Biochemist: What surface of the target does this nanobody cover?

Structural biologist: A patch of helix, strand and loop on a thioesterase domain-containing protein from Bacillaceae. All the structures and binding effects we discuss are computed predictions, not laboratory measurements.

Biochemist: The target sequence is: MDIIEEFNHFIDESSEQEKEAMKLLLNSLKAKRENTNLTYIASLLQFKTTLLDENLLEMEMPNSPLLDNSLGIVHGGLTATLLDTALGTLASHVPGNKKGAVTVELKVDFLSPGIGEKFICRAEVVHNGRQLVRMEGKVRNEKGNLIASATGTFFKLPE

The starting nanobody is: QVQLVESGGGLVQAGGSLRLSCAASGSISSIYNMGWYRQAPGKERELVAAISSDGDTDYADSVKGRFTISRDNAKNTVYLQMNSLKPEDTAVYYCNFEAGSKKIRLAGLISYWGKGTPVTVSS

Folding the sequences together gives this model.
Amino acid sequence: MDIIEEFNHFIDESSEQEKEAMKLLLNSLKAKRENTNLTYIASLLQFKTTLLDENLLEMEMPNSPLLDNSLGIVHGGLTATLLDTALGTLASHVPGNKKGAVTVELKVDFLSPGIGEKFICRAEVVHNGRQLVRMEGKVRNEKGNLIASATGTFFKLPE
Amino acid sequence: QVQLVESGGGLVQAGGSLRLSCAASGSISSIYNMGWYRQAPGKERELVAAISSDGDTDYADSVKGRFTISRDNAKNTVYLQMNSLKPEDTAVYYCNFEAGSKKIRLAGLISYWGKGTPVTVSS
Repeated sequence: MDIIEEFNHFIDESSEQEKEAMKLLLNSLKAKRENTNLTYIASLLQFKTTLLDENLLEMEMPNSPLLDNSLGIVHGGLTATLLDTALGTLASHVPGNKKGAVTVELKVDFLSPGIGEKFICRAEVVHNGRQLVRMEGKVRNEKGNLIASATGTFFKLPE
Repeated sequence: QVQLVESGGGLVQAGGSLRLSCAASGSISSIYNMGWYRQAPGKERELVAAISSDGDTDYADSVKGRFTISRDNAKNTVYLQMNSLKPEDTAVYYCNFEAGSKKIRLAGLISYWGKGTPVTVSS
């Protein structure tokens, strides 16, 4: 089956919401192609990251059709993805970490429904040890409502 | 760590010119976007000009034709040539770099900000 023919058939029958989702997917693939250092998940979720200092990072995720569960609320797993990515990115950029870090433990408390136009995770270093980094994070919407909080432990990869 | 160092600000009379520069110190790779923002007293920070790694530029309407952004990739430096300056251009100017990371935890582009350099345009 010809993928171009299949794509044209799908888009001819698409709703406006489906066309918006398809544009988001296409733009994420273009972004990944142009920057091979991005992950597909980071491109798809449209993460914007600011390193505020060596122990503090903010990561922003706009709401989109790709985030919603069946109730129109951000899927809790995607909120956890934002937390894991933000904490892990900060852990990978702490002083003395040349290779990056991987998640050992992440505990997420889901405190209120993920409703809003965008979600902002503030990640903080609790302790930068020799092999382990302990992290904390909070996710708020654009109005400051607390959506989730987390603690995490990250393992520094050996050189 | 990465630090952005701005220079070239100061006091200038209306109609004059200034050239701002901003260089990254420290280990930074794959700078995709460089830009200038400004913040006047009592106002929100606004984009002035941006330039991509491919040389595509974007300007605020208020500065088009008067300001020119450029970059030197070898020196990790961005420039803003400001001509025909007006009192309305008085603000603190901040440089911004967006860069990738080759570390395992990729979060997309990471945004870095300078501390700002004041520009005052007197009438």

Numbering runs sequentially along each chain, without an antibody scheme. What do Y32H in CDR1 and I110V in CDR3 do together?

Structural biologist: That mutant ranks lower than the start, which remains the running best. Originally, Tyr32 rests on target Asn35, and Ile110 on target Thr49 and His93. The mutant cannot be placed reliably, and neither change can be blamed separately.

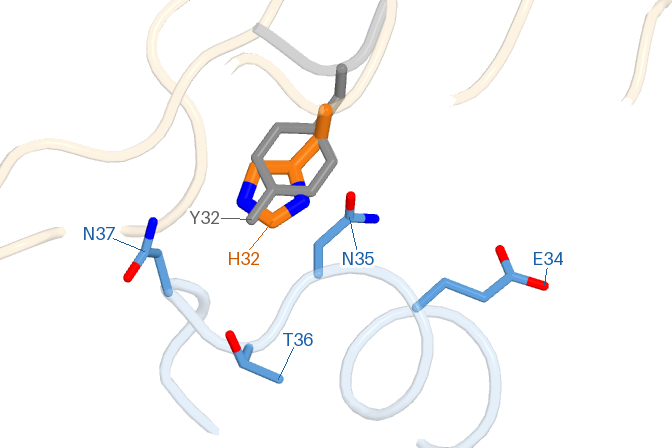
Y32H near target Glu34, Asn35 and Asn37, with the old side chain gray, the new one orange and target residues blue. The close-ups each come from a single predicted structure, whose polar contacts are dashed; some don't hold up in repeat predictions, and the text doesn't count them.

Biochemist: What about S101D with L106Y, both in CDR3?

Structural biologist: Predicted affinity is essentially unchanged, so neither is kept. Asp101, like the serine, hydrogen-bonds to target His93. Leu106 only grazes target Asn37 and Thr39, whereas Tyr106 lies against target Thr85, Gly88, Ala101, Val102 and Phe154 and hydrogen-bonds to target Thr103. However, binder Asp54 now approaches target Glu34, and their like charges may offset those gains.

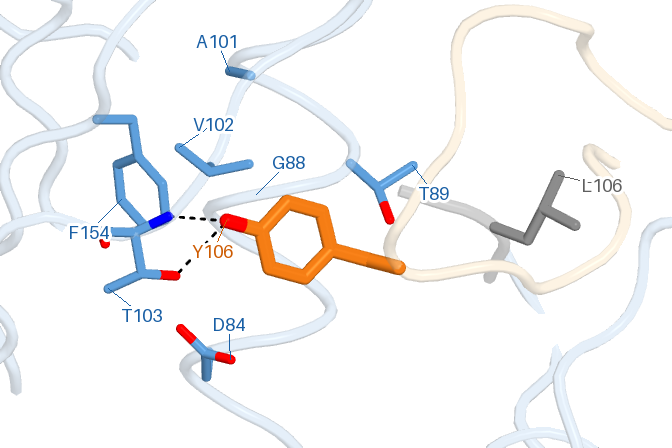
L106Y among target Gly88, Ala101, Val102, Thr103 and Phe154.

Biochemist: And L106S alone?

Structural biologist: It is predicted to boost binding and becomes the running best. Ser106 trades leucine's faint contacts for similarly faint ones with target Thr89, Ser92 and His93, while binder Tyr112 gains contact with target Leu51. Perhaps the smaller residue lets the loop settle better.

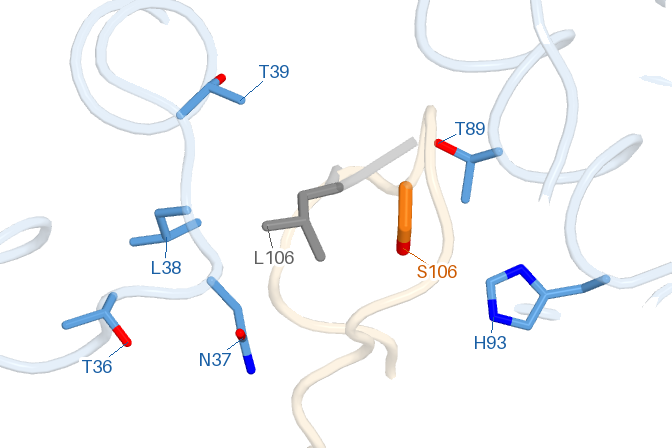
L106S near target Asn37, Thr39, Thr89 and His93.

Biochemist: How does I110T fare on that background?

Structural biologist: It ranks far lower and is dropped. Ile110 sits against target Thr49 and His93; with threonine, no dependable complex emerges. A shorter, more polar side chain probably fills that space poorly.

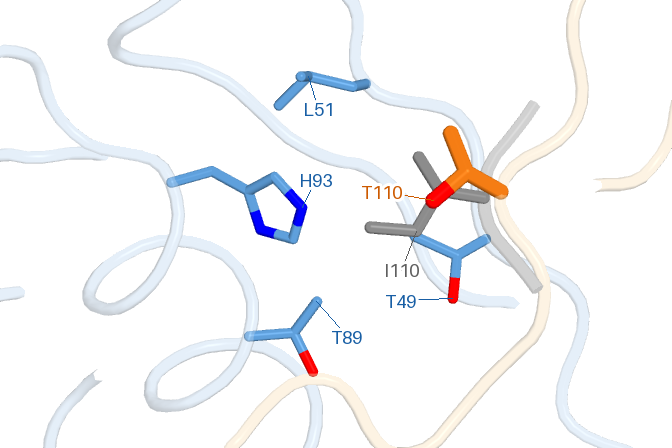
I110T beside target Thr49, Leu51, Thr89 and His93.

Biochemist: What happens with S101R and I110F?

Structural biologist: Predicted affinity is lower, so the running best stands. The changes replace both the serine that hydrogen-bonds to target His93 and the isoleucine leaning on it. The mutant's position is too uncertain to describe new contacts.

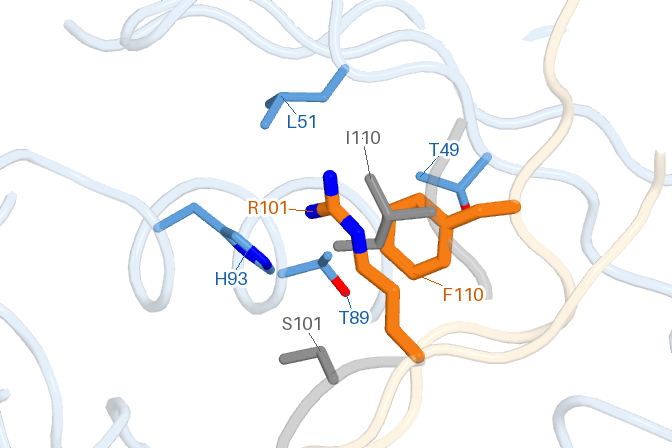
I110F and S101R with target Thr49, Leu51, Thr89 and His93.

Biochemist: And I110F by itself?

Structural biologist: It is predicted to diminish binding sharply and is discarded. No credible arrangement replaces isoleucine's fit against target Thr49 and His93. Phenylalanine is hydrophobic too, so size and shape seem to matter here.

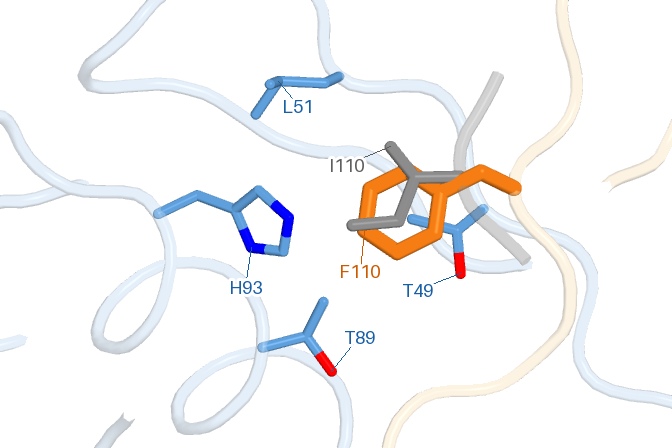
I110F beside target Thr49, Leu51, Thr89 and His93.

Biochemist: What of R105L with A107L, also in CDR3?

Structural biologist: The pair ranks lower and is not kept. Arg105 forms a salt bridge with target Asp84 and lies along target Gly88, Ala101 and Val102, while the backbones of Arg105 and Ala107 hydrogen-bond to target Thr89. The leucine mutant has no trustworthy placement, leaving the cause open.

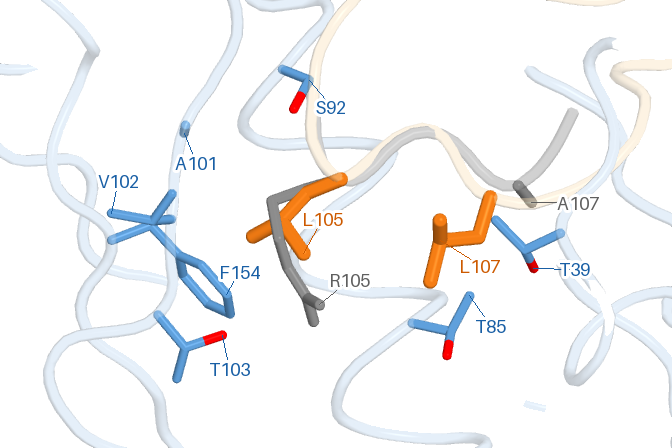
R105L and A107L near target Thr39, Thr85, Ala101 and Val102.

Biochemist: What does S101A do?

Structural biologist: Predicted affinity falls, and serine stays. Alanine lacks the hydroxyl that bonds to target His93. That is a plausible cause, although the mutant complex is too uncertain to confirm it.

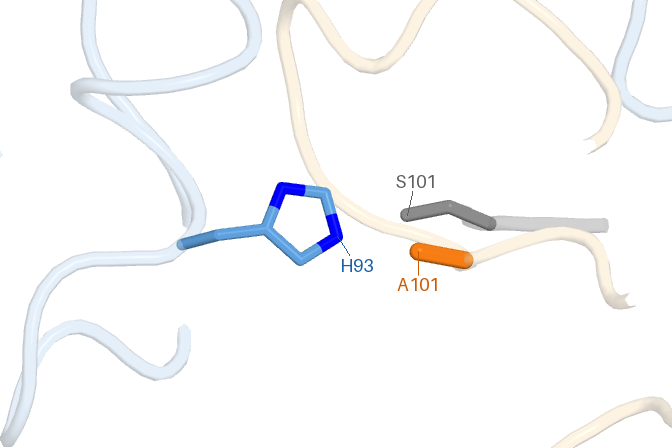
S101A beside target His93.

Biochemist: How about Y32K with R105G?

Structural biologist: This mutant ranks higher, and both changes join L106S in the running best. Tyr32 touches and hydrogen-bonds to target Asn35, which Lys32 hardly reaches. Gly105 gives up arginine's salt bridge and packing but retains a backbone bond with target Thr89. Elsewhere, binder Ala107 gains a backbone bond with target Thr39, and framework Trp113 meets target Thr50. Glycine's flexibility may help seat the loop, but neither change is tested alone.

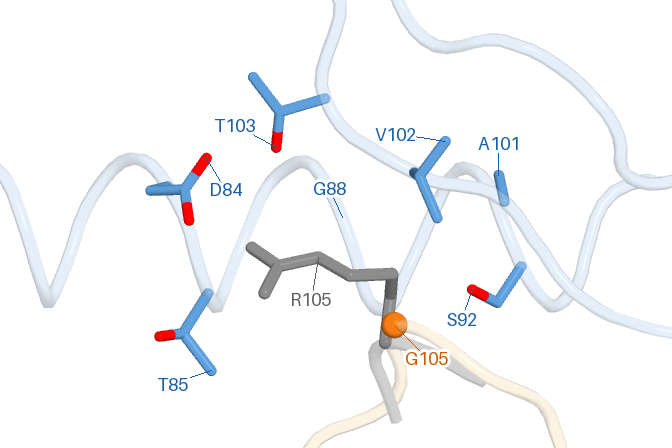
R105G near target Asp84, Gly88, Ala101 and Val102.

Biochemist: And G100A with K102N, in CDR3?

Structural biologist: Together they are predicted to boost binding, and both carry forward. Ala100 rests against target Asn37, which glycine merely brushes, and the backbone of binder Ser101 gains a hydrogen bond to it. Asn102, like the lysine, scarcely contacts that asparagine. The contacts point toward alanine's added methyl group, though the credit belongs to the pair.

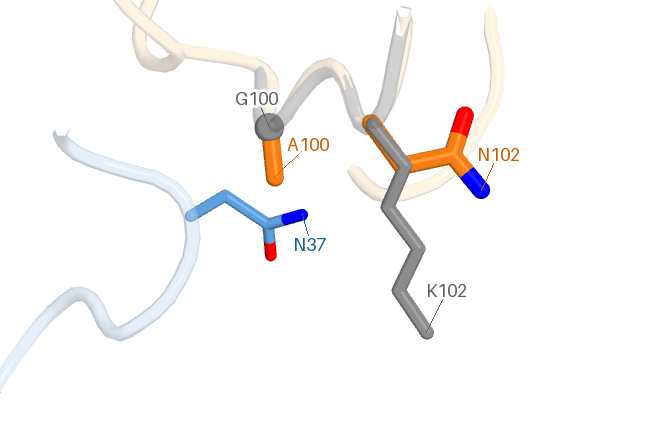
G100A and K102N beside target Asn37.

Biochemist: What follows from S106N and A107H?

Structural biologist: Lower predicted affinity, so neither stays. In the running best, Ser106 hydrogen-bonds to target His93; Asn106 only leans on it. His107 contacts target Thr39 and Thr85 but loses alanine's backbone bonds to target Thr39 and Thr89. Binder Gly105 also loses its backbone bond. The larger side chains may push the loop out of position.

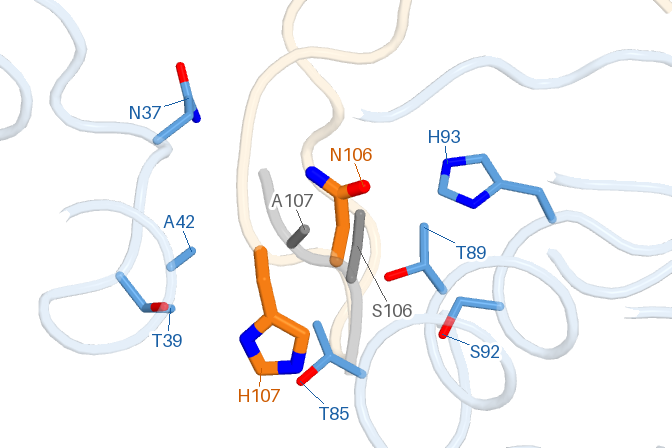
A107H and S106N among target Thr39, Thr85, Thr89 and His93.

Biochemist: How do L109T and Y112F, further along CDR3, compare?

Structural biologist: They rank lower and are set aside. Leu109 nestles against target Leu38, which Thr109 only skims, whereas Phe112 preserves tyrosine's contact with target Leu51. Binder Ser101 loses its backbone bond to target Asn37. Reduced hydrophobic contact at 109 is a possible explanation, though not an isolated one.

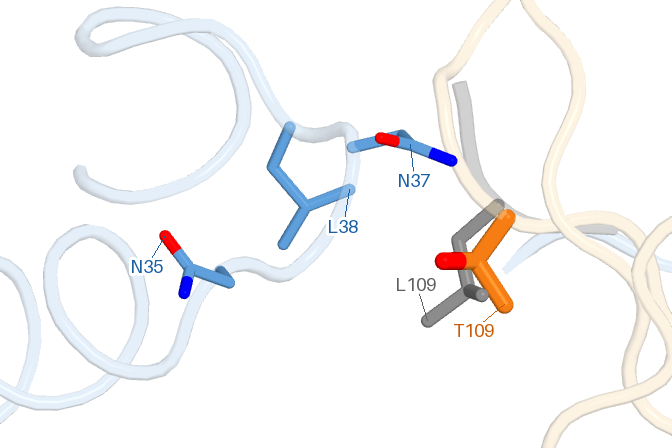
L109T near target Asn35, Asn37 and Leu38.

Biochemist: What about I104Y with A107Y?

Structural biologist: They are predicted to diminish binding, leaving the running best unchanged. Tyr104 keeps isoleucine's backbone bonds and contact with target Leu157, and adds target Val102. Tyr107 presses on target Thr39 and Thr85, with its backbone bonding to target Leu38 instead of Thr39 and Thr89. Binder Ala100 and Ser101 lose their hold on target Asn37, suggesting that the added bulk shifts the loop.

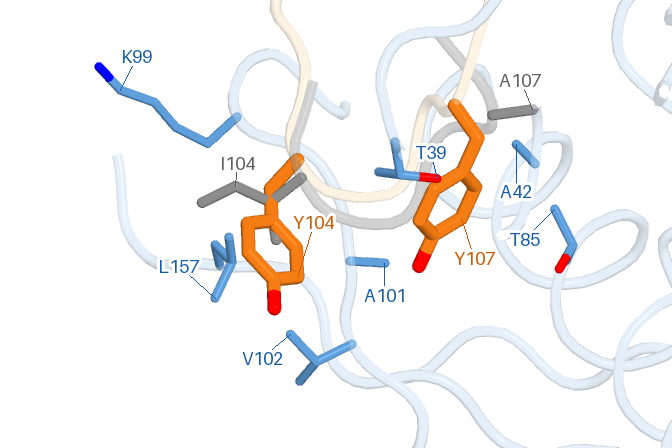
I104Y and A107Y near target Thr39, Thr85, Val102 and Leu157.

Biochemist: And S101T with K103N?

Structural biologist: Predicted affinity is lower, and both are dropped. Thr101 touches target His93 but lacks serine's hydrogen bonds to target His93 and Asn37. Lys103 stretches across target Ser92, His93, Lys98 and Lys99 and bonds to the backbone of target Asn97. The shorter Asn103 bonds to target Ser92's backbone instead and no longer reaches Lys98. Binder Ala100 also loses its contact. New bonds from binder Lys32 and Leu109 to target Glu34 and Thr36 apparently do not compensate.

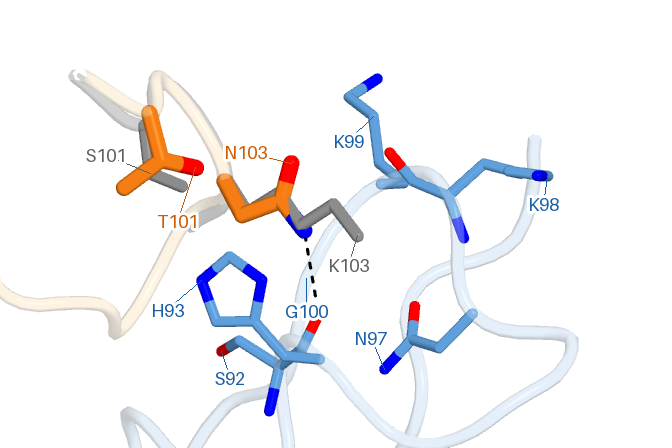
K103N and S101T with target Ser92, His93, Asn97, Lys98 and Lys99.

Biochemist: What does I110T do in the current running best?

Structural biologist: It ranks lower, though less drastically than before, and isoleucine stays. Ile110 now spans target Thr49 and Leu51, while Thr110 retains only Leu51. Binder Ser101 loses its bonds to target Asn37 and His93, and binder Lys103 comes off that histidine. Isoleucine thus appears to brace other parts of the loop.

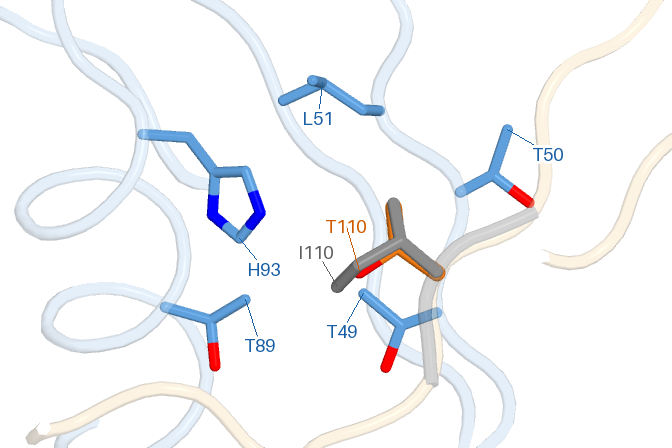
I110T beside target Thr49, Thr50, Leu51 and His93.

Biochemist: Which design is best overall?

Structural biologist: The one carrying Y32K, G100A, K102N, R105G and L106S. It ranks far higher than the start, with moderate confidence in its predicted interface. Its sequence is: QVQLVESGGGLVQAGGSLRLSCAASGSISSIKNMGWYRQAPGKERELVAAISSDGDTDYADSVKGRFTISRDNAKNTVYLQMNSLKPEDTAVYYCNFEAASNKIGSAGLISYWGKGTPVTVSS

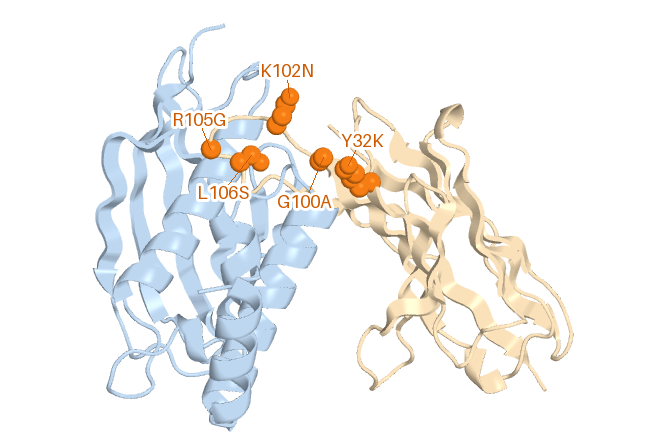
The final complex, with the target pale blue, the binder pale orange and side chains that differ from the start as orange spheres.

Biochemist: So what does this target want from a binder?

Structural biologist: The predictions favor a CDR3 that bonds through its backbone: Ile104 to target Ser92, Lys99 and Ala101, Gly105 to target Thr89, Ala107 to target Thr39 and Thr89, and Ser111 to target Thr49 and Leu51. Small residues at binder positions 105 to 107 seem to suit that close approach.

Around target His93, they favor the small hydroxyl side chains of Ser101 and Ser106 and the long reach of Lys103. Nonpolar surfaces supply the packing: Ala100 on target Asn37, Ile104 on target Leu157, Leu109 on target Leu38, and Ile110, Tyr112 and Trp113 along the target strand from Thr49 to Leu51.

They argue most clearly against threonine or phenylalanine at binder position 110 and alanine at 101. Bulk at 107 and shorter polar residues at 103 or 109 also look unfavorable, though only paired changes support that. Extra side-chain contacts, even a salt bridge, do not guarantee higher predicted affinity.